# Substitutions in a minibinder against a DUF4157 domain-containing protein

The target is a DUF4157 domain-containing protein from a Planctomycetota bacterium.

Target sequence: MTRPLLAASLLLLAGCASPHALDERWRPLVEVVERPDLLVSDTTATTLGTRVYVADLDAFLERFPPGSAEQEALLLHEREHAVRQLDAGLGPWLARYLNDRAFMWREEQVGWFLQLKRLQAAGRPLFPQVIARTLANYRNLDGGMVSEAEALAWVQAVLAGAWTPEDPSG

Starting minibinder sequence: VEEFSDELQDLILELFILVKKYAADESDDDDDDDEKKTVREKLTEFLEELEEQAKDDSSGSKDLRAIVKVIEKVLKKR

Computed backbone of the complex, before any changes:
């Protein structure tokens, strides 16, 4: 019911190249939307519901070209956020993500796990200390999400196959 | 699972960005108190606007109220 109407709505959004910038198989759940006026400049992507917002689409495509393992890995990460947001309800999910650093860390672990394993499977170079520093820069209203040391230990465990997402049935 | 209207999603995105700017509590600058006050004021005004829309809007109002209540509690502590 909503997909054909969403395509028409995208024409009203000034026809950004967002849907055409991605492999077609990634469009069933999420869309990429350029919003330079509302995003913090250091944020690569922000997912709310069925949309992934990027501040600068050209810069995004330079870092994550269509068809690359890098784009696929990022989209696996962001789609997982979208799925979990839609399952939990966008409002409740955001309230926890913005106010509970442990929840933020768990949600980002699920997304980053998918991204890292996809890059690892593609043989792409991975730099655990750089990734850990990126994770340690995450903050919300509860403070910093994770320390660089804890993030590094986690990244190394993921790449060694020693960590997988826990079942969230609790 | 329910979807927000495009207008509500834009407001939620703006809220998300304002919260992240406020939470960016790292200021090595000498006088960040005025800058934090300005962001806090903008956030407070935006929350009041969202709360009024939640009263009048039947779609998505529960989720919007949940977000507003959490952030208002945090702002009171800080």

All structures and binding effects described here, however plausible, are computed predictions rather than measurements.

## 1. Val1Asn, Val19Thr, Glu49Gln and Gln53Glu

Together, these binder substitutions are likely a large improvement. The starting design has no reliable modelled placement on the target, whereas the variant settles against it. Only Thr19, in the binder's first helix, makes steady contact, packing against target Leu98 and Leu141. Threonine keeps valine's branched shape while adding a hydroxyl, but the gain cannot be assigned to it alone. The variant becomes the parent sequence.

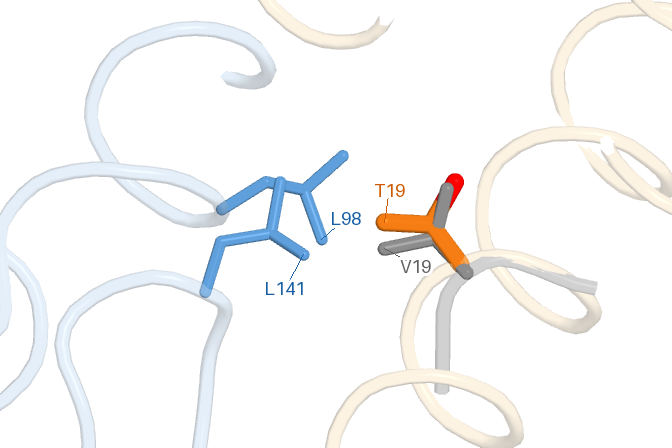
Val19Thr beside target Leu98 and Leu141, with the old side chain gray, the new one orange and target residues blue. Throughout, dashed lines are the polar contacts of just the one model drawn; some don't hold up in repeat predictions, and the text doesn't count them.

## 2. Ile67Leu

Computationally, the binder carrying Ile67Leu binds far less well than the parent sequence. Ile67, in the third helix, rests against target Gly91 and Leu94, and with leucine the complex has no dependable arrangement. Since both side chains are hydrophobic and equal in size, the position of the branch may matter against this target helix. Ile67 stays.

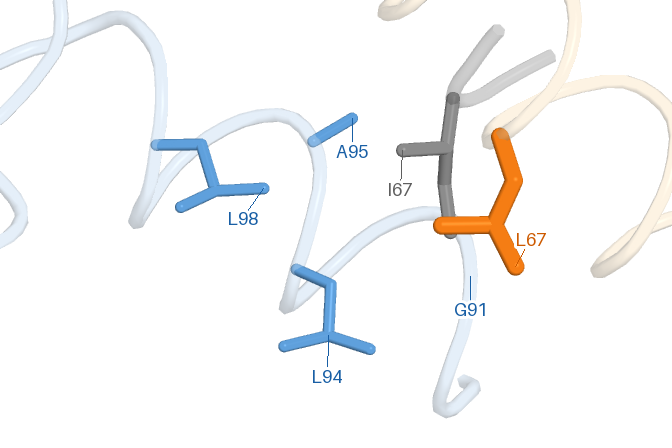
Ile67Leu with target Gly91, Leu94, Ala95 and Leu98.

## 3. Lys21Ile

Once Lys21Ile is introduced, the binder is predicted to bind much more weakly. Lys21, in the first helix, only grazes target Leu38, yet the variant loses its defined placement. So slight a contact does not explain the result, and lysine is kept.

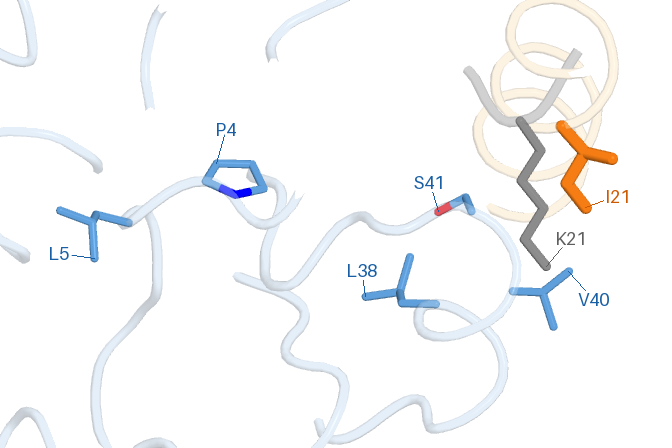
Lys21Ile with target Pro4, Leu5, Leu38, Val40 and Ser41.

## 4. Glu7Ile

Glu7Ile is likely a large setback. Glu7, early in the first helix, has no lasting contact with the target, but with isoleucine the binder no longer docks convincingly. The contacts offer no reason, and the parent sequence stands.

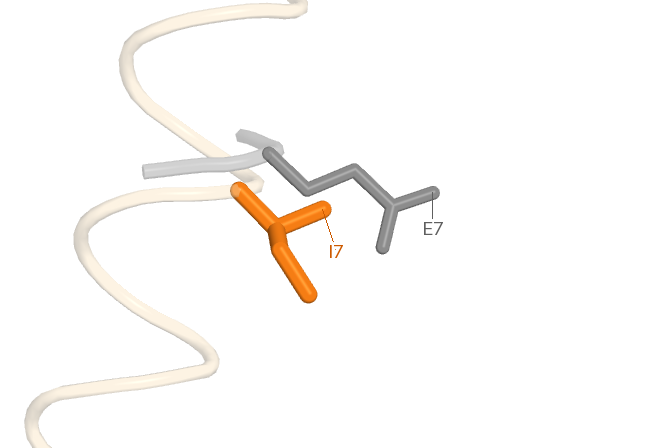
Glu7Ile, with no target residue near enough to be drawn.

## 5. Gln9Leu, Ile17Val, Tyr22Leu and Ala24Asn

In the model, the binder carrying these substitutions binds unfavorably compared with the parent sequence. All lie in the first helix. Gln9 hydrogen-bonds to target Tyr53 and the Leu48 backbone, whereas Leu9 packs against target Arg51. Val17 keeps isoleucine's contact with target Leu39 and adds Leu38. Leu22 loses tyrosine's packing on target Leu141, and Asn24 brushes target Arg139, where alanine made no steady contact.

The binder also shifts, separating its Ile67 from target Leu94 and its Val70 from target Asn99. The lost packing may contribute, but no single substitution can be blamed. The set is dropped.

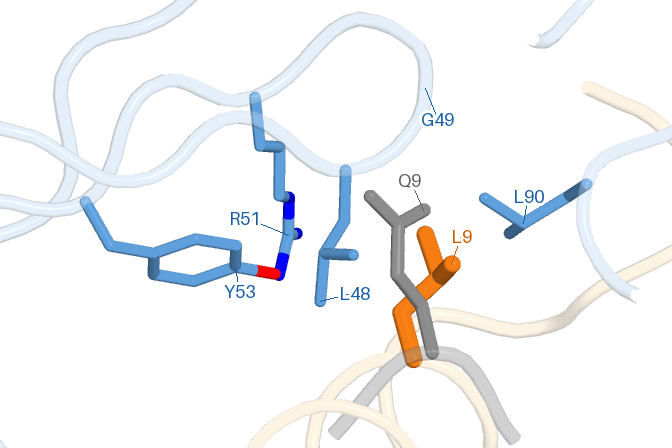
Gln9Leu with target Leu48, Gly49, Arg51, Tyr53 and Leu90.

## 6. Tyr22Asp, Ala23Ile, Asp63Arg and Ile71Thr

Once these substitutions are introduced, the binder is expected to bind far more weakly, and its placement becomes uncertain. In the parent's first helix, Tyr22 packs against target Leu141 and Ala23 against Asn140. In the third, Asp63 lies against target Gly91 and hydrogen-bonds to its backbone, while Ile71 lightly touches target Leu98 and Leu141.

The set puts polar groups beside these leucines, enlarges a small contact residue and reverses the charge at the start of a target helix, where acidic side chains are generally favored. Any of these could be costly, and none is retained.

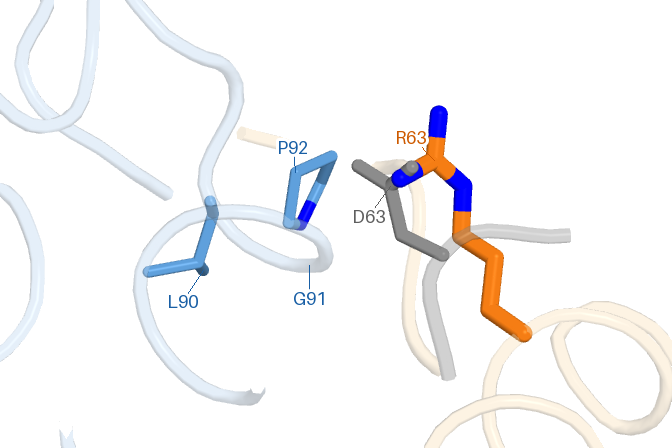
Asp63Arg with target Leu90, Gly91 and Pro92.

## 7. Asp6Glu

Asp6Glu is likely a major setback. Asp6, in the first helix, forms a salt bridge with target Arg51, and the glutamate variant finds no reliable binding position. Glutamate keeps the charge and adds only a methylene, so any mismatch in reach may be specific to this parent sequence. Asp6 remains for now.

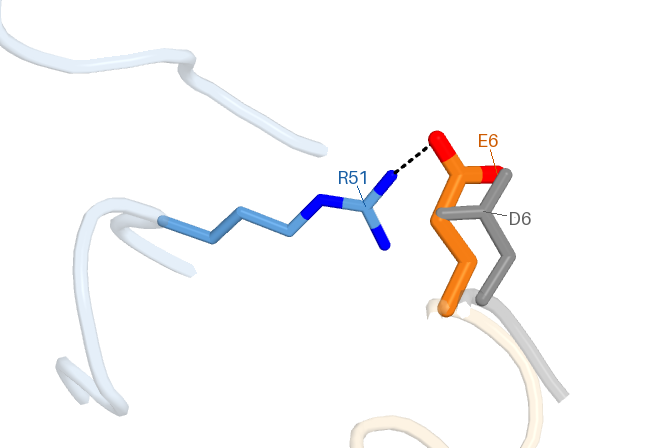
Asp6Glu with target Arg51.

## 8. Val74Ala

Computationally, the binder carrying Val74Ala binds favorably compared with the parent sequence. Both residues pack against target Leu141 from the third helix. The smaller alanine may fit more easily, and it generally suits helices better than valine, though the unchanged contact establishes neither explanation. Ala74 is carried forward.

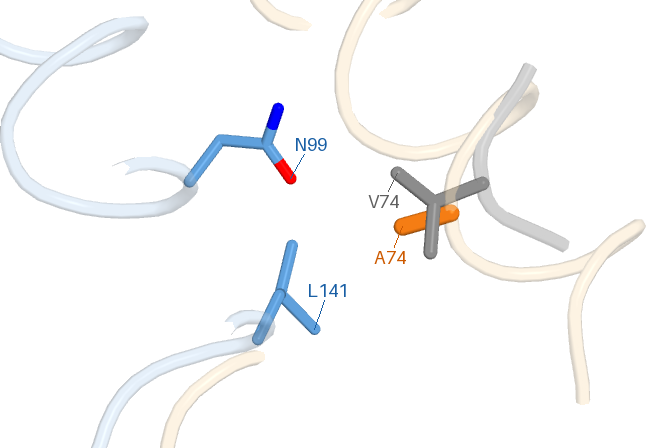
Val74Ala with target Asn99 and Leu141.

## 9. Glu7Ile

Once Glu7Ile is introduced alongside Ala74, the binder becomes weaker in prediction. Neither residue at position 7 steadily touches the target, but binder Phe4 loses its packing against target Leu90. The effect therefore appears indirect, and Glu7 stays.

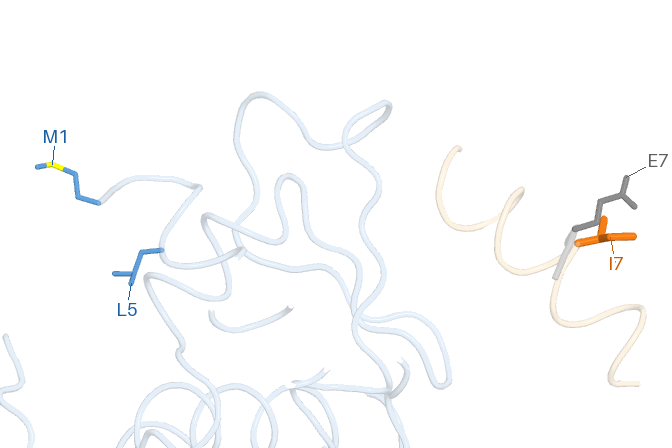
Glu7Ile with target Met1 and Leu5.

## 10. Asp6Glu, Gln9Leu, Ile17Val and Lys69Arg

This combination is likely an improvement. Glu6 packs against target Arg51 in place of aspartate's salt bridge. Leu9 gives up glutamine's hydrogen bonds to target Arg51 and the Leu48 backbone, and also packs against that arginine, whose long aliphatic stem can accommodate nonpolar neighbors. Val17 preserves the contact with target Leu39, while position 69, in the third helix, makes no steady contact before or after. Binder Lys20 gains packing on target Leu98.

Asp6Glu was unfavorable alone, and Gln9Leu and Ile17Val belonged to an unfavorable set, so the surrounding sequence appears to matter. All four enter the parent sequence, with none individually credited.

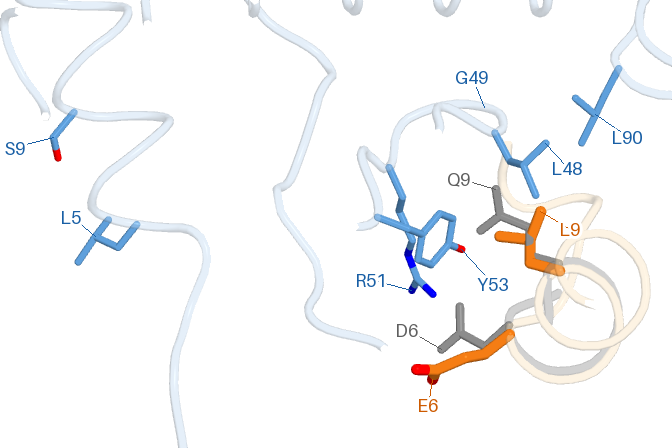
Gln9Leu and Asp6Glu with target Leu5, Ser9, Leu48, Gly49, Arg51, Tyr53 and Leu90.

## 11. Arg78Tyr

The binder carrying Arg78Tyr is computed to bind much less well than the parent sequence. Arg78, at the binder's C-terminus, hydrogen-bonds to the backbone of target Leu141, and with tyrosine no well-defined complex emerges. A rigid ring may be unable to reproduce the reach of arginine's flexible side chain. Arg78 is kept.

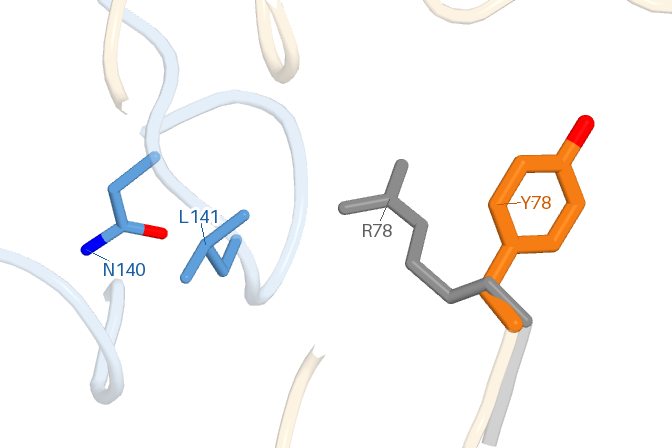
Arg78Tyr with target Asn140 and Leu141.

## 12. Ser27Ala

Once Ser27Ala is introduced, predicted binding is neither appreciably tighter nor weaker. Ser27, in the loop after the first helix, makes no steady contact. Alanine packs against target Arg139, but binder Ala23 loses its backbone hydrogen bond to the same residue. The gain and loss may cancel, and the parent sequence is unchanged.

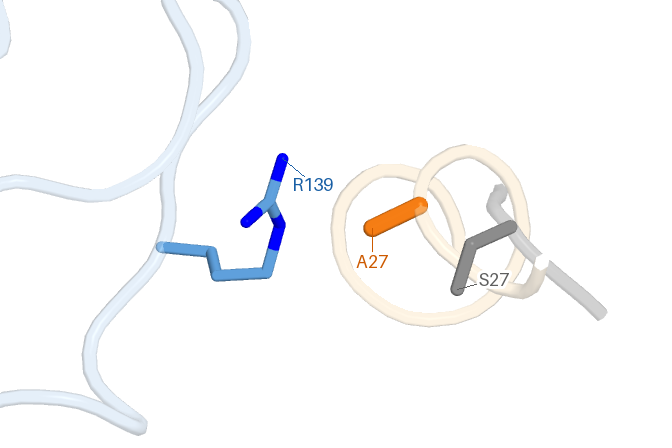
Ser27Ala with target Arg139.

## 13. Leu9Arg

Leu9Arg is likely a setback. Arginine still packs against target Arg51 and restores a hydrogen bond to the target's Leu48 backbone, but it brings two positive charges close together. Binder Ile12 also loses contact with target Leu48, and binder Lys20 with target Leu98. Repulsion and lost packing plausibly outweigh the hydrogen bond, so Leu9 stays.

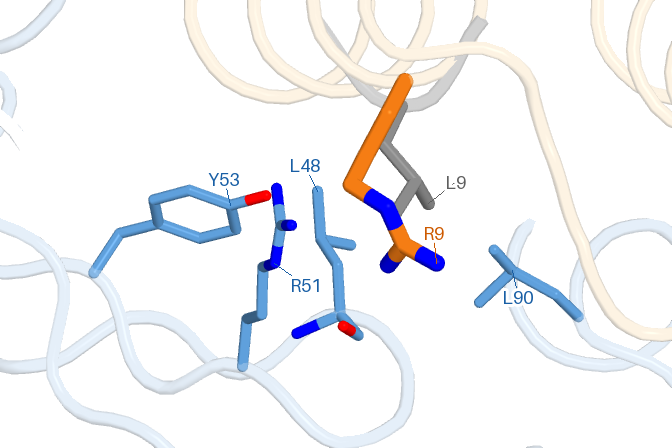
Leu9Arg with target Leu48, Arg51, Tyr53 and Leu90.

## 14. Ala24Asn

Computationally, the binder carrying Ala24Asn binds better than the parent sequence. Ala24, at the end of the first helix, only skims target Arg139. Asparagine's amide instead hydrogen-bonds to target Asp42, and binder Ala23 gains packing against target Leu141. These contacts probably underlie the benefit. In round 5, with different neighbors and a shifted binder, Asn24 lacked this bond. The substitution is carried forward.

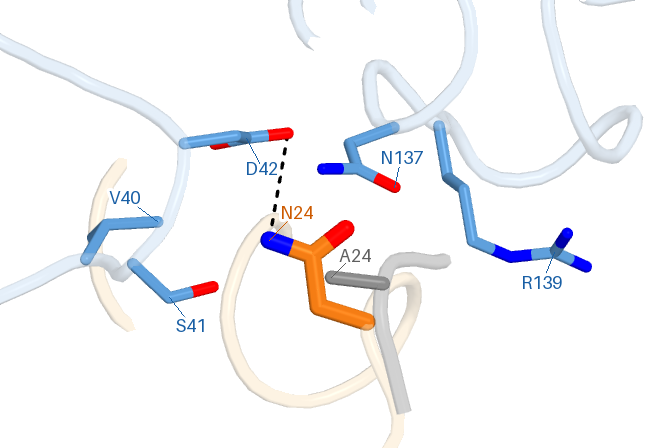
Ala24Asn with target Val40, Ser41, Asp42, Asn137 and Arg139.

## 15. Lys21Tyr, Asn24Lys, Glu26Val and Ile67Leu

Once these substitutions are introduced, modelled binding becomes far weaker. Tyr21 packs against target Leu39, where lysine lightly touched Leu39 and Val40. Lys24 turns the hydrogen bond with target Asp42 into a salt bridge. Val26, in the loop, loses glutamate's packing against target Val40 and Ser41 and its hydrogen bonds to Ser41, including the backbone. Leu67 contacts target Leu94 and Ala95 instead of Gly91 and Leu94.

Elsewhere, binder Ser27 gains a hydrogen bond to target Arg139, while Ala23 loses its backbone bond to that residue and Ile12 leaves target Leu48. Losing the Glu26 contacts is a plausible cause, but Ile67Leu was also unfavorable alone. The set is discarded.

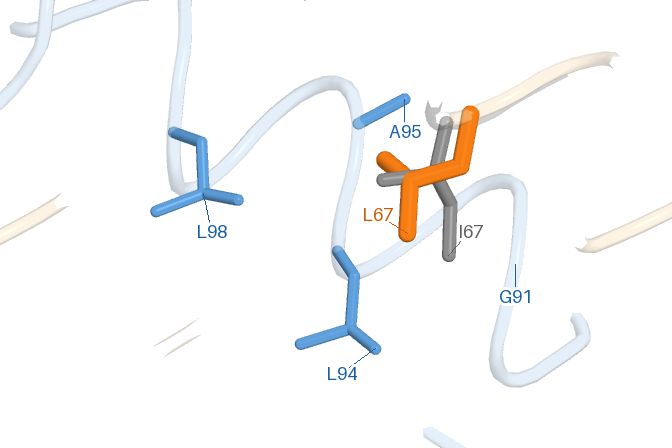
Ile67Leu with target Gly91, Leu94, Ala95 and Leu98.

## 16. Glu7Ile

On the current parent sequence, Glu7Ile is likely a setback. Again, neither side chain steadily contacts the target, leaving the result unexplained by the interface. Exposed glutamate generally favors solvation and helix formation more than isoleucine does, which might account for the repeated preference. Glu7 is retained.

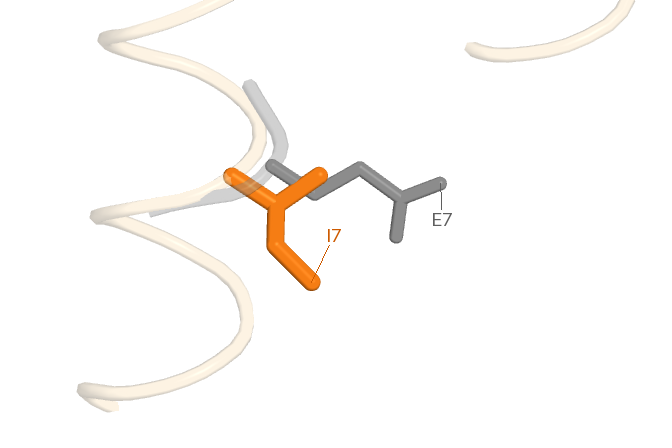
Glu7Ile, with no target residue within drawing distance.

## 17. Glu6Asn, Phe16His, Ala23Gly and Ala74Gln

In the model, the binder carrying these substitutions binds far less well than the parent sequence and has no trustworthy placement. In the parent, Glu6 now both packs against and forms a salt bridge with target Arg51. Phe16, midway along the first helix, packs against target Thr46, Tyr97 and Leu98. Ala23 contacts target Asn140 and Leu141 and bonds through its backbone to Arg139, while Ala74 also meets target Leu141.

The set removes a complementary charge, puts polar side chains against largely nonpolar surfaces and introduces flexible glycine into a helix. Their separate costs are unresolved, and none is kept.

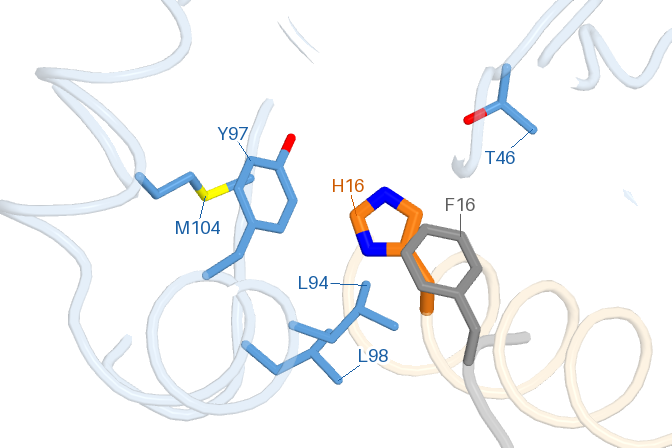
Phe16His with target Thr46, Leu94, Tyr97, Leu98 and Met104.

## The best design and what the predictions favor

The best design comes from round 14 and combines the substitutions of rounds 1, 8, 10 and 14. Its modelled interface is well defined, and it is predicted to bind far better than the starting design.

Final minibinder sequence: NEEFSEELLDLILELFVLTKKYANDESDDDDDDDEKKTVREKLTEFLEQLEEEAKDDSSGSKDLRAIVRVIEKALKKR

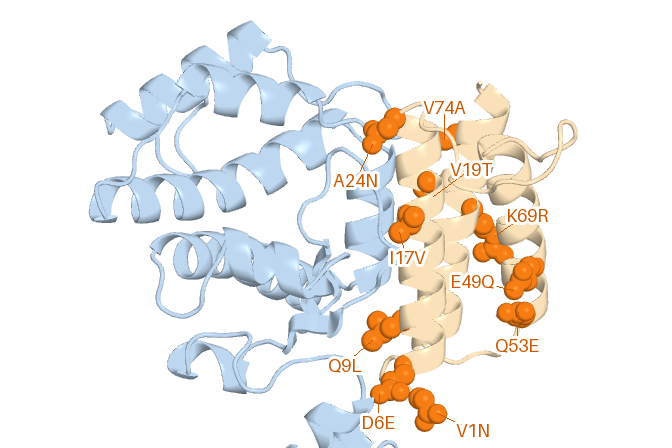
The whole final complex, with the target pale blue, the binder pale orange and side chains that differ from the start as orange spheres.

The predictions favor a largely nonpolar face on the binder's first helix. Ile12 and Leu13 meet target Leu48, with Leu13 also reaching Arg35, Thr46 and Tyr53. Aromatic Phe16 lies against target Thr46, Tyr97 and Leu98, and Val17 against Leu38. Binder Thr19, Tyr22, Ala23, Ile71 and Ala74 surround target Leu141, with alanine preferred over valine at 74. In the third helix, Asp63, branched Ile67 and Val70 follow the target helix from Gly91 to Asn99. Many of these residues were never varied alone, so their roles are inferred from contacts.

Around this face, the predictions favor complementary polar groups: acidic binder residues at 6 and 10 for target Arg51 and Arg35, Lys20 and Asn24 for target Asp42, and Glu26 for target Ser41. They disfavor arginine at binder position 9 beside target Arg51, leucine at 67, tyrosine at 78, and isoleucine at 7 or 21, even though those last two positions make little or no contact. A new hydrogen bond or salt bridge is not expected to ensure tighter binding when established contacts are lost with it.